Engineer: The target is a DUF3343 domain-containing protein from Veillonella.

Target sequence: MDTLIMFTSYYFATKAETLFKEKGLVMKLIPTPPQLHHACGLCILLKRVDLGRALGYMRDNGISHSGVYSYGGSAKDCVKLSADELFGESLRG

Starting minibinder: SPLTEEEQLLHIFAMMGAVYVAEGQPDKAISFLESRLSEIKDERVRRRYEDLISRVKGASDGEKLKVFKDFFNKYFASSFPGYSFESYFNNA

The two are predicted to dock like this:
Amino acid sequence: MDTLIMFTSYYFATKAETLFKEKGLVMKLIPTPPQLHHACGLCILLKRVDLGRALGYMRDNGISHSGVYSYGGSAKDCVKLSADELFGESLRG
Amino acid sequence: SPLTEEEQLLHIFAMMGAVYVAEGQPDKAISFLESRLSEIKDERVRRRYEDLISRVKGASDGEKLKVFKDFFNKYFASSFPGYSFESYFNNA
């Protein structure tokens, strides 16, 4: 798993986790890496191949995120996906 | 000082349980908390988590959210300055 979804609140994070589990997405809850600025201490980790589906499910259910990052196993390896990259992923999902 | 990984997980699970209660799903809150118990292995952290679950089960549904708030204030408020228990519930 190599992709993090961040959230502004536990409200959105909890709804996303419930939805992804219901839809059969393989994901992991991890603490937000400490070097990332956050209001919520929870991220969802998933495979990049599943990102388009995940973003589509969130959009269709009114669930906001506060950014999507590539994740290499530590906070130092996190790179925020651009708006163009996220748009491209949404078309695939 | 910084929270350990299992203390961070405890915070996450407690806050997610609180969201289920705030959404009117107290039975789902309890199921969720119990399903995550095996992820906490450190005895000190596990005792806190077991105590939380017991207090949530023992409180009336109308008081369960206060149980989570008191737990946050006891164990986590000093680790997250500038954030209140309520600040984690906003859906902006």

Analyst: All structures and binding effects here are model predictions, so experiments might show something different.

Engineer: The first mutant of the binder combines Leu9Trp, Met16Ser and Phe89Met. What happens?

Analyst: Leu9 rests on target Pro31, Met16 lies against target Thr14, Glu17, Leu29 and Leu42, and Phe89 has no consistent partner. Predicted affinity is lower, so the starting design remains the template. The mutant cannot be placed reliably on the target. Losing methionine's broad packing is a plausible cause, but the three effects cannot be separated.

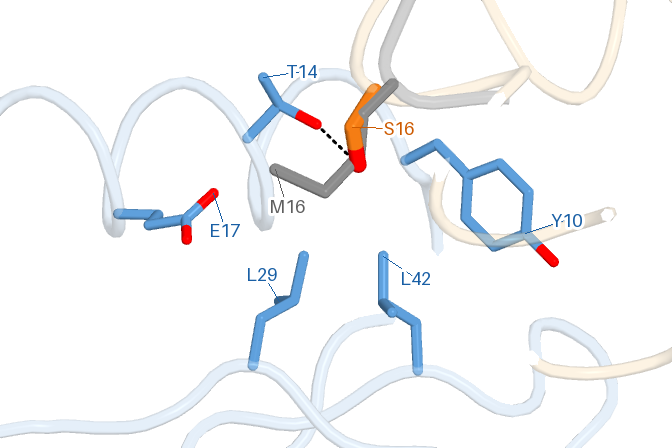
Met16Ser, with the old side chain gray, the new one orange, and target Tyr10, Thr14, Glu17, Leu29 and Leu42 blue. The close-ups each come from a single predicted structure, whose polar contacts are dashed; the text counts only contacts that most of the models share.

Engineer: What about Met15Leu, Tyr20Ser and Ala92Val?

Analyst: In the binder's first helix, Met15 touches target Tyr10, while Tyr20 meets target Thr14 and hydrogen-bonds to Thr18. Ala92, at the tail, makes no lasting contact. This mutant ranks lower. Its binding mode is uncertain, and weaker packing along the helix is only one possible explanation.

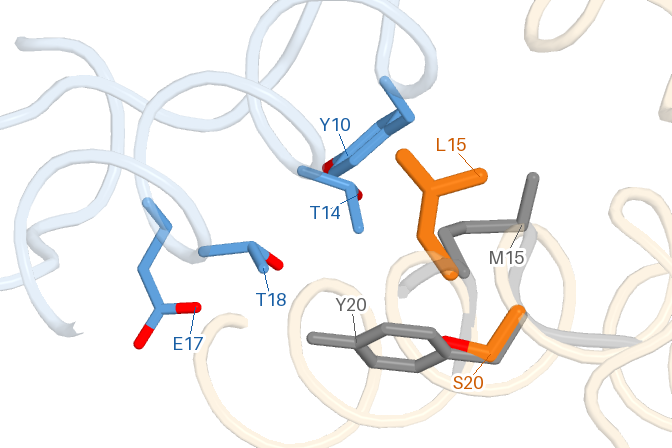
Tyr20Ser and Met15Leu, overlaid on the template's pose, with target Tyr10, Thr14, Glu17 and Thr18.

Engineer: And Met16Tyr alone, at the position lying against target Leu29 and Leu42?

Analyst: It is expected to hurt binding. No dependable bound arrangement emerges. Perhaps a rigid aromatic ring cannot fit where a flexible methionine does.

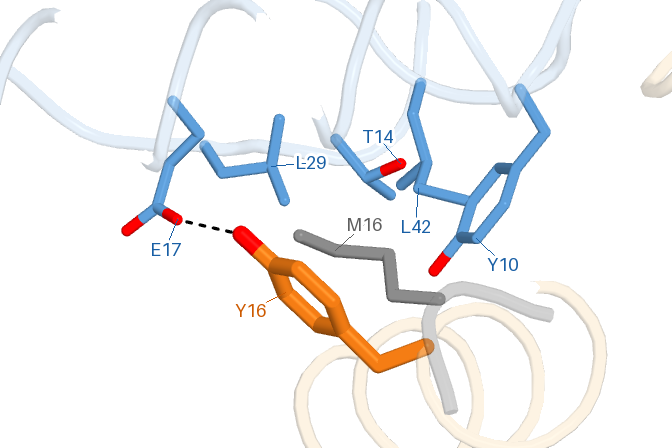
Met16Tyr beside target Tyr10, Thr14, Glu17, Leu29 and Leu42.

Engineer: How does Tyr88Gln fare?

Analyst: Tyr88, in the binder's fifth helix, leans on target Tyr10. With glutamine, predicted affinity is far higher, and this mutant becomes the template. Gln88 keeps that packing and adds a hydrogen bond between its backbone and that of Tyr10. The slimmer side chain may let the two main chains settle together better.

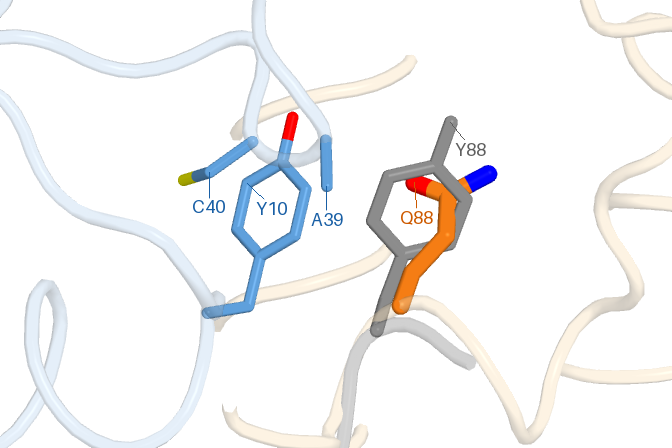
Tyr88Gln with target Tyr10, Ala39 and Cys40.

Engineer: On that template, what does Met16Gln do?

Analyst: It puts an amide where methionine spans target Thr14, Glu17, Leu29 and Leu42. The modelled interface deteriorates sharply. Gln16 hydrogen-bonds to Glu17 but packs only against Leu42. Binder Leu9 loses target Pro31, and binder Ile12 loses target Tyr10 and Gly41. New polar contacts, including a salt bridge from binder Glu23 to target Lys15, apparently cannot repay the lost packing.

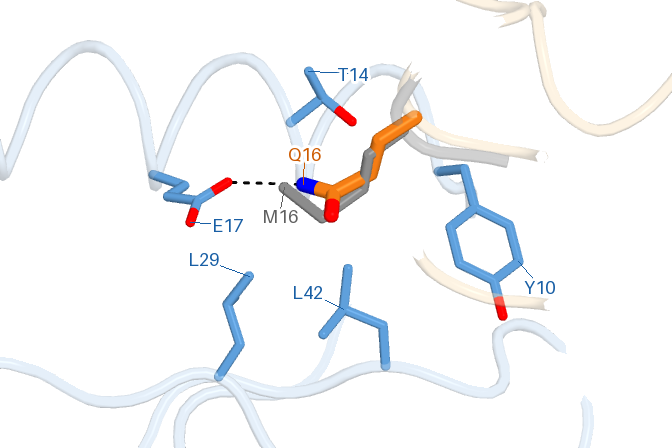
Met16Gln among target Tyr10, Thr14, Glu17, Leu29 and Leu42.

Engineer: What about Ile12Ser, a helical turn away?

Analyst: Ile12 nestles among target Tyr10, Pro31, Gly41 and Leu42. Serine is predicted to diminish binding. It hydrogen-bonds to Tyr10 and still touches Gly41 and Leu42, but both it and binder Gln8 lose Pro31. A small polar group probably fills this largely nonpolar site less well.

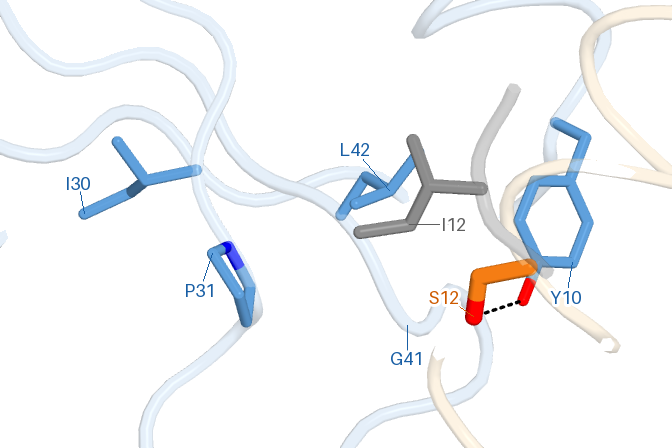
Ile12Ser with target Tyr10, Ile30, Pro31, Gly41 and Leu42.

Engineer: Suppose Ile12Tyr comes with Gln88Phe and Phe89Asp.

Analyst: Ile12 and Gln88 both engage target Tyr10, while Phe89 grazes target Ser9 and Tyr11 in this template. The combination ranks far lower and has no trustworthy placement. Crowding by either new ring could contribute, as could the added charge, but no single mutation can be blamed.

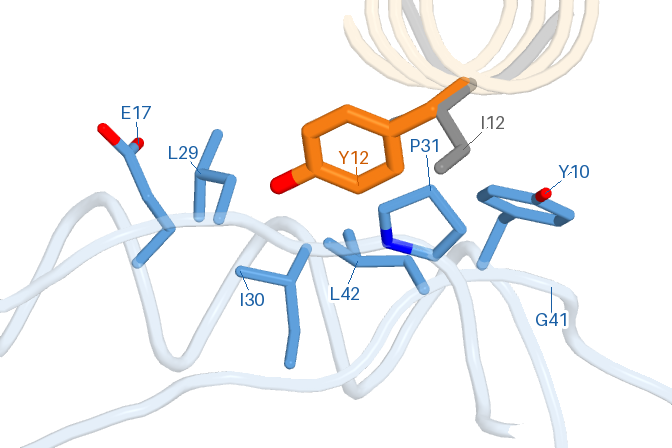
Ile12Tyr, overlaid on the template's pose, near target Tyr10, Pro31, Gly41 and Leu42.

Engineer: What does Val19Asp do?

Analyst: Val19, on the first helix, sits against target Tyr10, Tyr11 and Thr14. Predicted affinity is much lower, and the bound geometry is unresolved. Burying a carboxylate beside those rings would probably strip away its water without offering a positive charge in return.

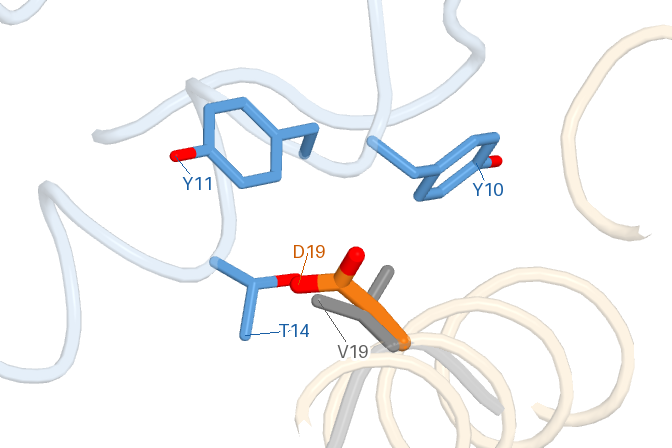
Val19Asp, overlaid on the template's pose, with target Tyr10, Tyr11 and Thr14.

Engineer: And Tyr20Asp, replacing the residue that touches target Thr14 and bonds to Thr18?

Analyst: That is expected to hurt binding badly. Asp20 keeps no regular contact with the target. It is probably too short to cover Thr14, and its charge may be unwelcome near target Glu17.

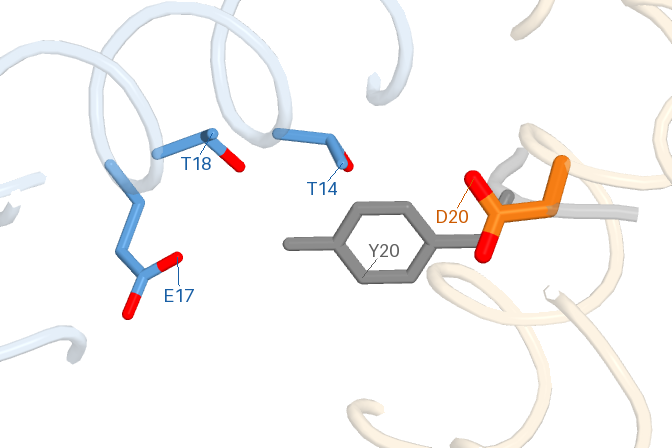
Tyr20Asp beside target Thr14, Glu17 and Thr18.

Engineer: How about Tyr20His, facing the same two threonines?

Analyst: The modelled interface improves, and His20 joins Gln88 in the template. Histidine still lies against target Thr14, although the Thr18 hydrogen bond disappears and binder Asn91 loses target Phe12. This suggests that a ring over Thr14 matters more than that bond. The contacts do not explain why histidine outranks tyrosine.

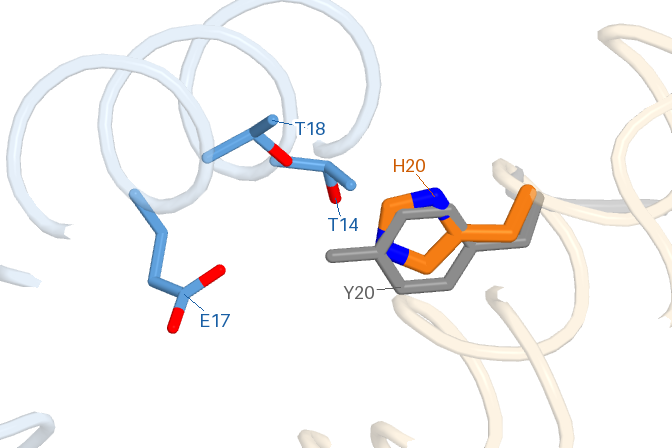
Tyr20His beside target Thr14, Glu17 and Thr18.

Engineer: What happens with His11Trp?

Analyst: His11, in the first helix, both touches and hydrogen-bonds to target Tyr10. Tryptophan ranks lower. It retains both interactions, so the contacts leave the result unexplained, though the larger ring may be harder to accommodate.

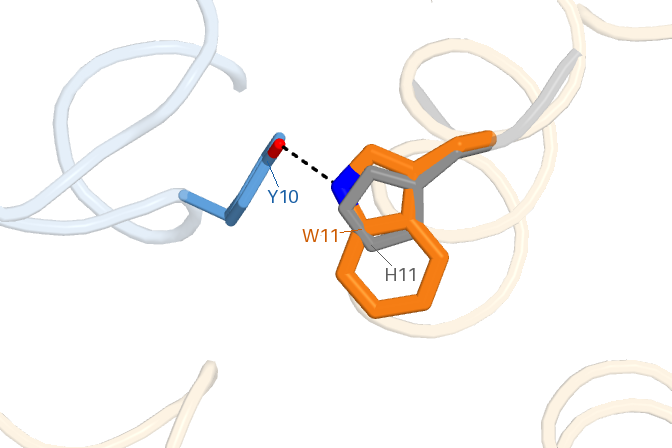
His11Trp next to target Tyr10.

Engineer: And Glu5Tyr, Phe89Ile and Ala92Pro together?

Analyst: In the current template, Glu5, early in the first helix, skims target Pro31. Phe89 has no stable partner, and Ala92 just reaches target Thr8 and Phe12. The set is predicted to boost binding, so all three enter the template.

Tyr5 now rests on target Pro31, Pro92 lies against target Tyr11 and Phe12, and Ile89 brushes Tyr11. Binder Gln88 gains packing with target Ser9 and further hydrogen bonds to the backbone of Tyr10 and Tyr11, while binder Glu23 leaves Tyr11. Closer packing at both ends of the binder may be responsible, but the credit belongs to the group.

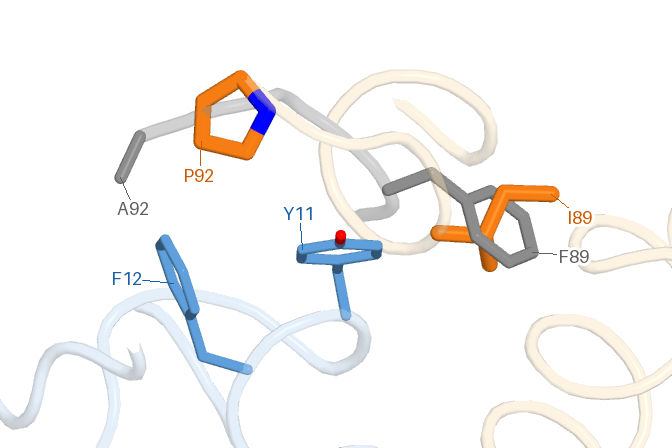
Ala92Pro and Phe89Ile, with the previous binder overlaid on the new pose, beside target Tyr11 and Phe12.

Engineer: What does Glu23Gly do?

Analyst: Glu23, late in the first helix, forms a salt bridge with target Lys15. Predicted affinity is about the same, and the template keeps glutamate. Gly23 has no persistent target contact, so the bridge seems to add little, perhaps because water competes for both charges.

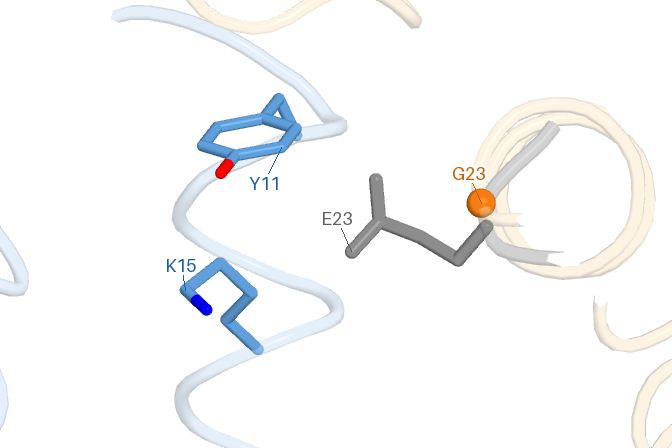
Glu23Gly with target Tyr11 and Lys15.

Engineer: What about His20Tyr, Glu23Ser and Gln88Tyr?

Analyst: His20 covers target Thr14, Glu23 pairs with target Lys15, and Gln88 bonds to the target backbone at Tyr10, Tyr11 and Ala39. The modelled interface deteriorates. Tyr20 regains the bond to target Thr18, Ser23 loses the bridge, and Tyr88 keeps only its packing and main-chain bond with target Tyr10. Tyrosine can therefore make that bond too, so glutamine's advantage may lie in its wider network. The result agrees with the single mutations at 20 and 88, though their shares here are unknown.

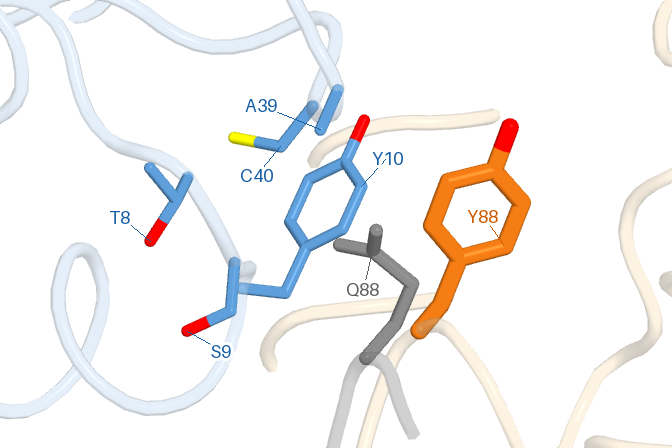
Gln88Tyr with target Thr8, Ser9, Tyr10, Ala39 and Cys40.

Engineer: And Asn90Leu, in the binder's tail?

Analyst: Asn90 only brushes target Tyr11. The ranking is essentially unchanged, and the template stays. Leucine makes the same glancing contact, so its nonpolar surface probably finds little to bury against.

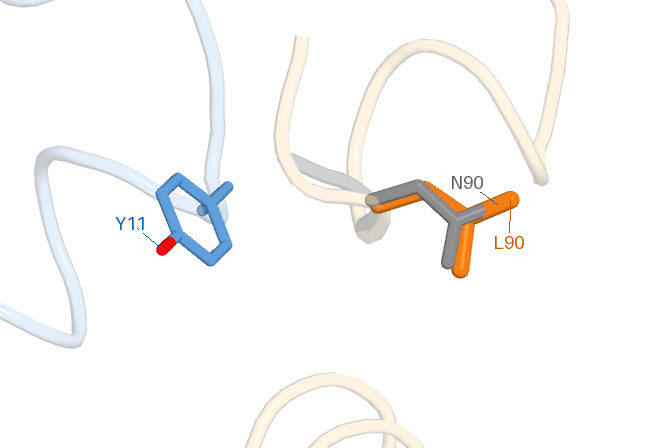
Asn90Leu near target Tyr11.

Engineer: How do Ile12Val, Met16Leu and Asp27Ser fare?

Analyst: Ile12 and Met16 share target Leu42 and cover the surface around it, while Asp27, in the second helix, has no regular target partner. Predicted affinity is far lower. Val12 and Leu16 each touch only target Tyr10 and Leu42. Binder Val19, His20 and Phe32 also lose target Tyr11, Thr14 and Leu29, respectively. Reach and shape seem to matter beyond being hydrophobic, although none of these mutations is isolated.

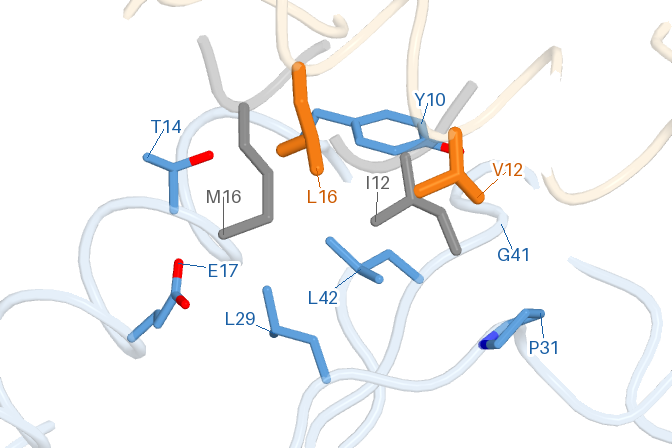
Met16Leu and Ile12Val with target Tyr10, Thr14, Glu17, Leu29, Pro31, Gly41 and Leu42.

Engineer: What about Ile12Ser, Met16Gln and Pro92Gln?

Analyst: These replace the same pair around target Leu42, plus the proline against target Tyr11 and Phe12. They are predicted to diminish binding greatly. Ser12 and Gln16 pack only against Leu42, with Gln16 also bonding to target Glu17, and Gln92 hardly reaches Phe12. Binder Phe32 and Arg36 lose target Leu29, and Arg36 sits near the like charge of target Lys21. Lost nonpolar packing is the likely cause, consistent with Ile12Ser and Met16Gln each ranking lower alone.

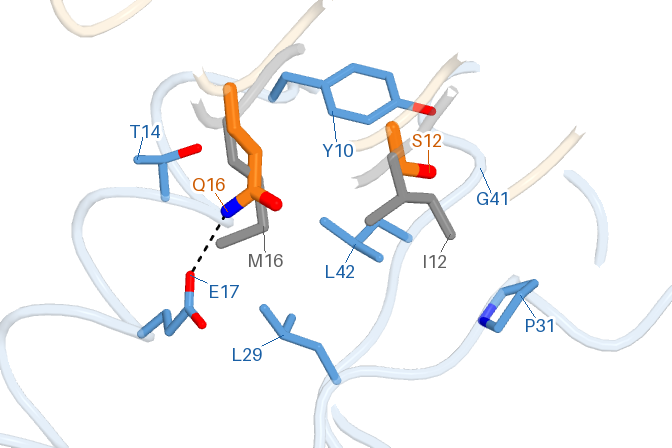
Met16Gln and Ile12Ser with target Tyr10, Thr14, Glu17, Leu29, Pro31, Gly41 and Leu42.

Engineer: Which design ranks highest overall?

Analyst: The template carrying Glu5Tyr, Tyr20His, Tyr88Gln, Phe89Ile and Ala92Pro. It ranks far higher than the start, and its interface is predicted with confidence.

Its sequence: SPLTYEEQLLHIFAMMGAVHVAEGQPDKAISFLESRLSEIKDERVRRRYEDLISRVKGASDGEKLKVFKDFFNKYFASSFPGYSFESQINNP

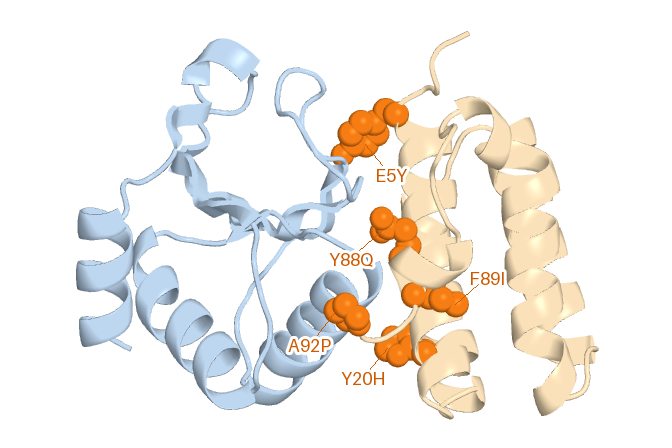
The whole final complex, with the target pale blue, the binder pale orange and side chains that differ from the start as orange spheres.

Engineer: So what does this target want from a binder?

Analyst: The predictions favor a helix with a closely fitted nonpolar face: branched Ile12 among target Tyr10, Pro31 and Leu42, long, flexible Met16 reaching target Leu29 and Leu42, and compact Val19 against target Tyr10, Tyr11 and Thr14. Beside that face, they prefer histidine to tryptophan at binder position 11, and to tyrosine or aspartate at 20.

They also favor glutamine at binder position 88, bonding to the target backbone at Tyr10, Tyr11 and Ala39. Binder Tyr5, Ile89 and Pro92 are supported as a set, extending the packing over target Pro31, Tyr11 and Phe12. Binder Met15 on target Tyr10, Phe32 on target Leu29 and Arg36 paired with target Glu17 also belong to the modelled interface, though none is varied alone. Binder positions 23 and 90 appear tolerant.

The predictions disfavor small polar residues at 12, polar or bulky aromatic ones at 16, shortening both side chains together, and aspartate at 19 or 20. On this face, a new hydrogen bond is not expected to make up for lost packing.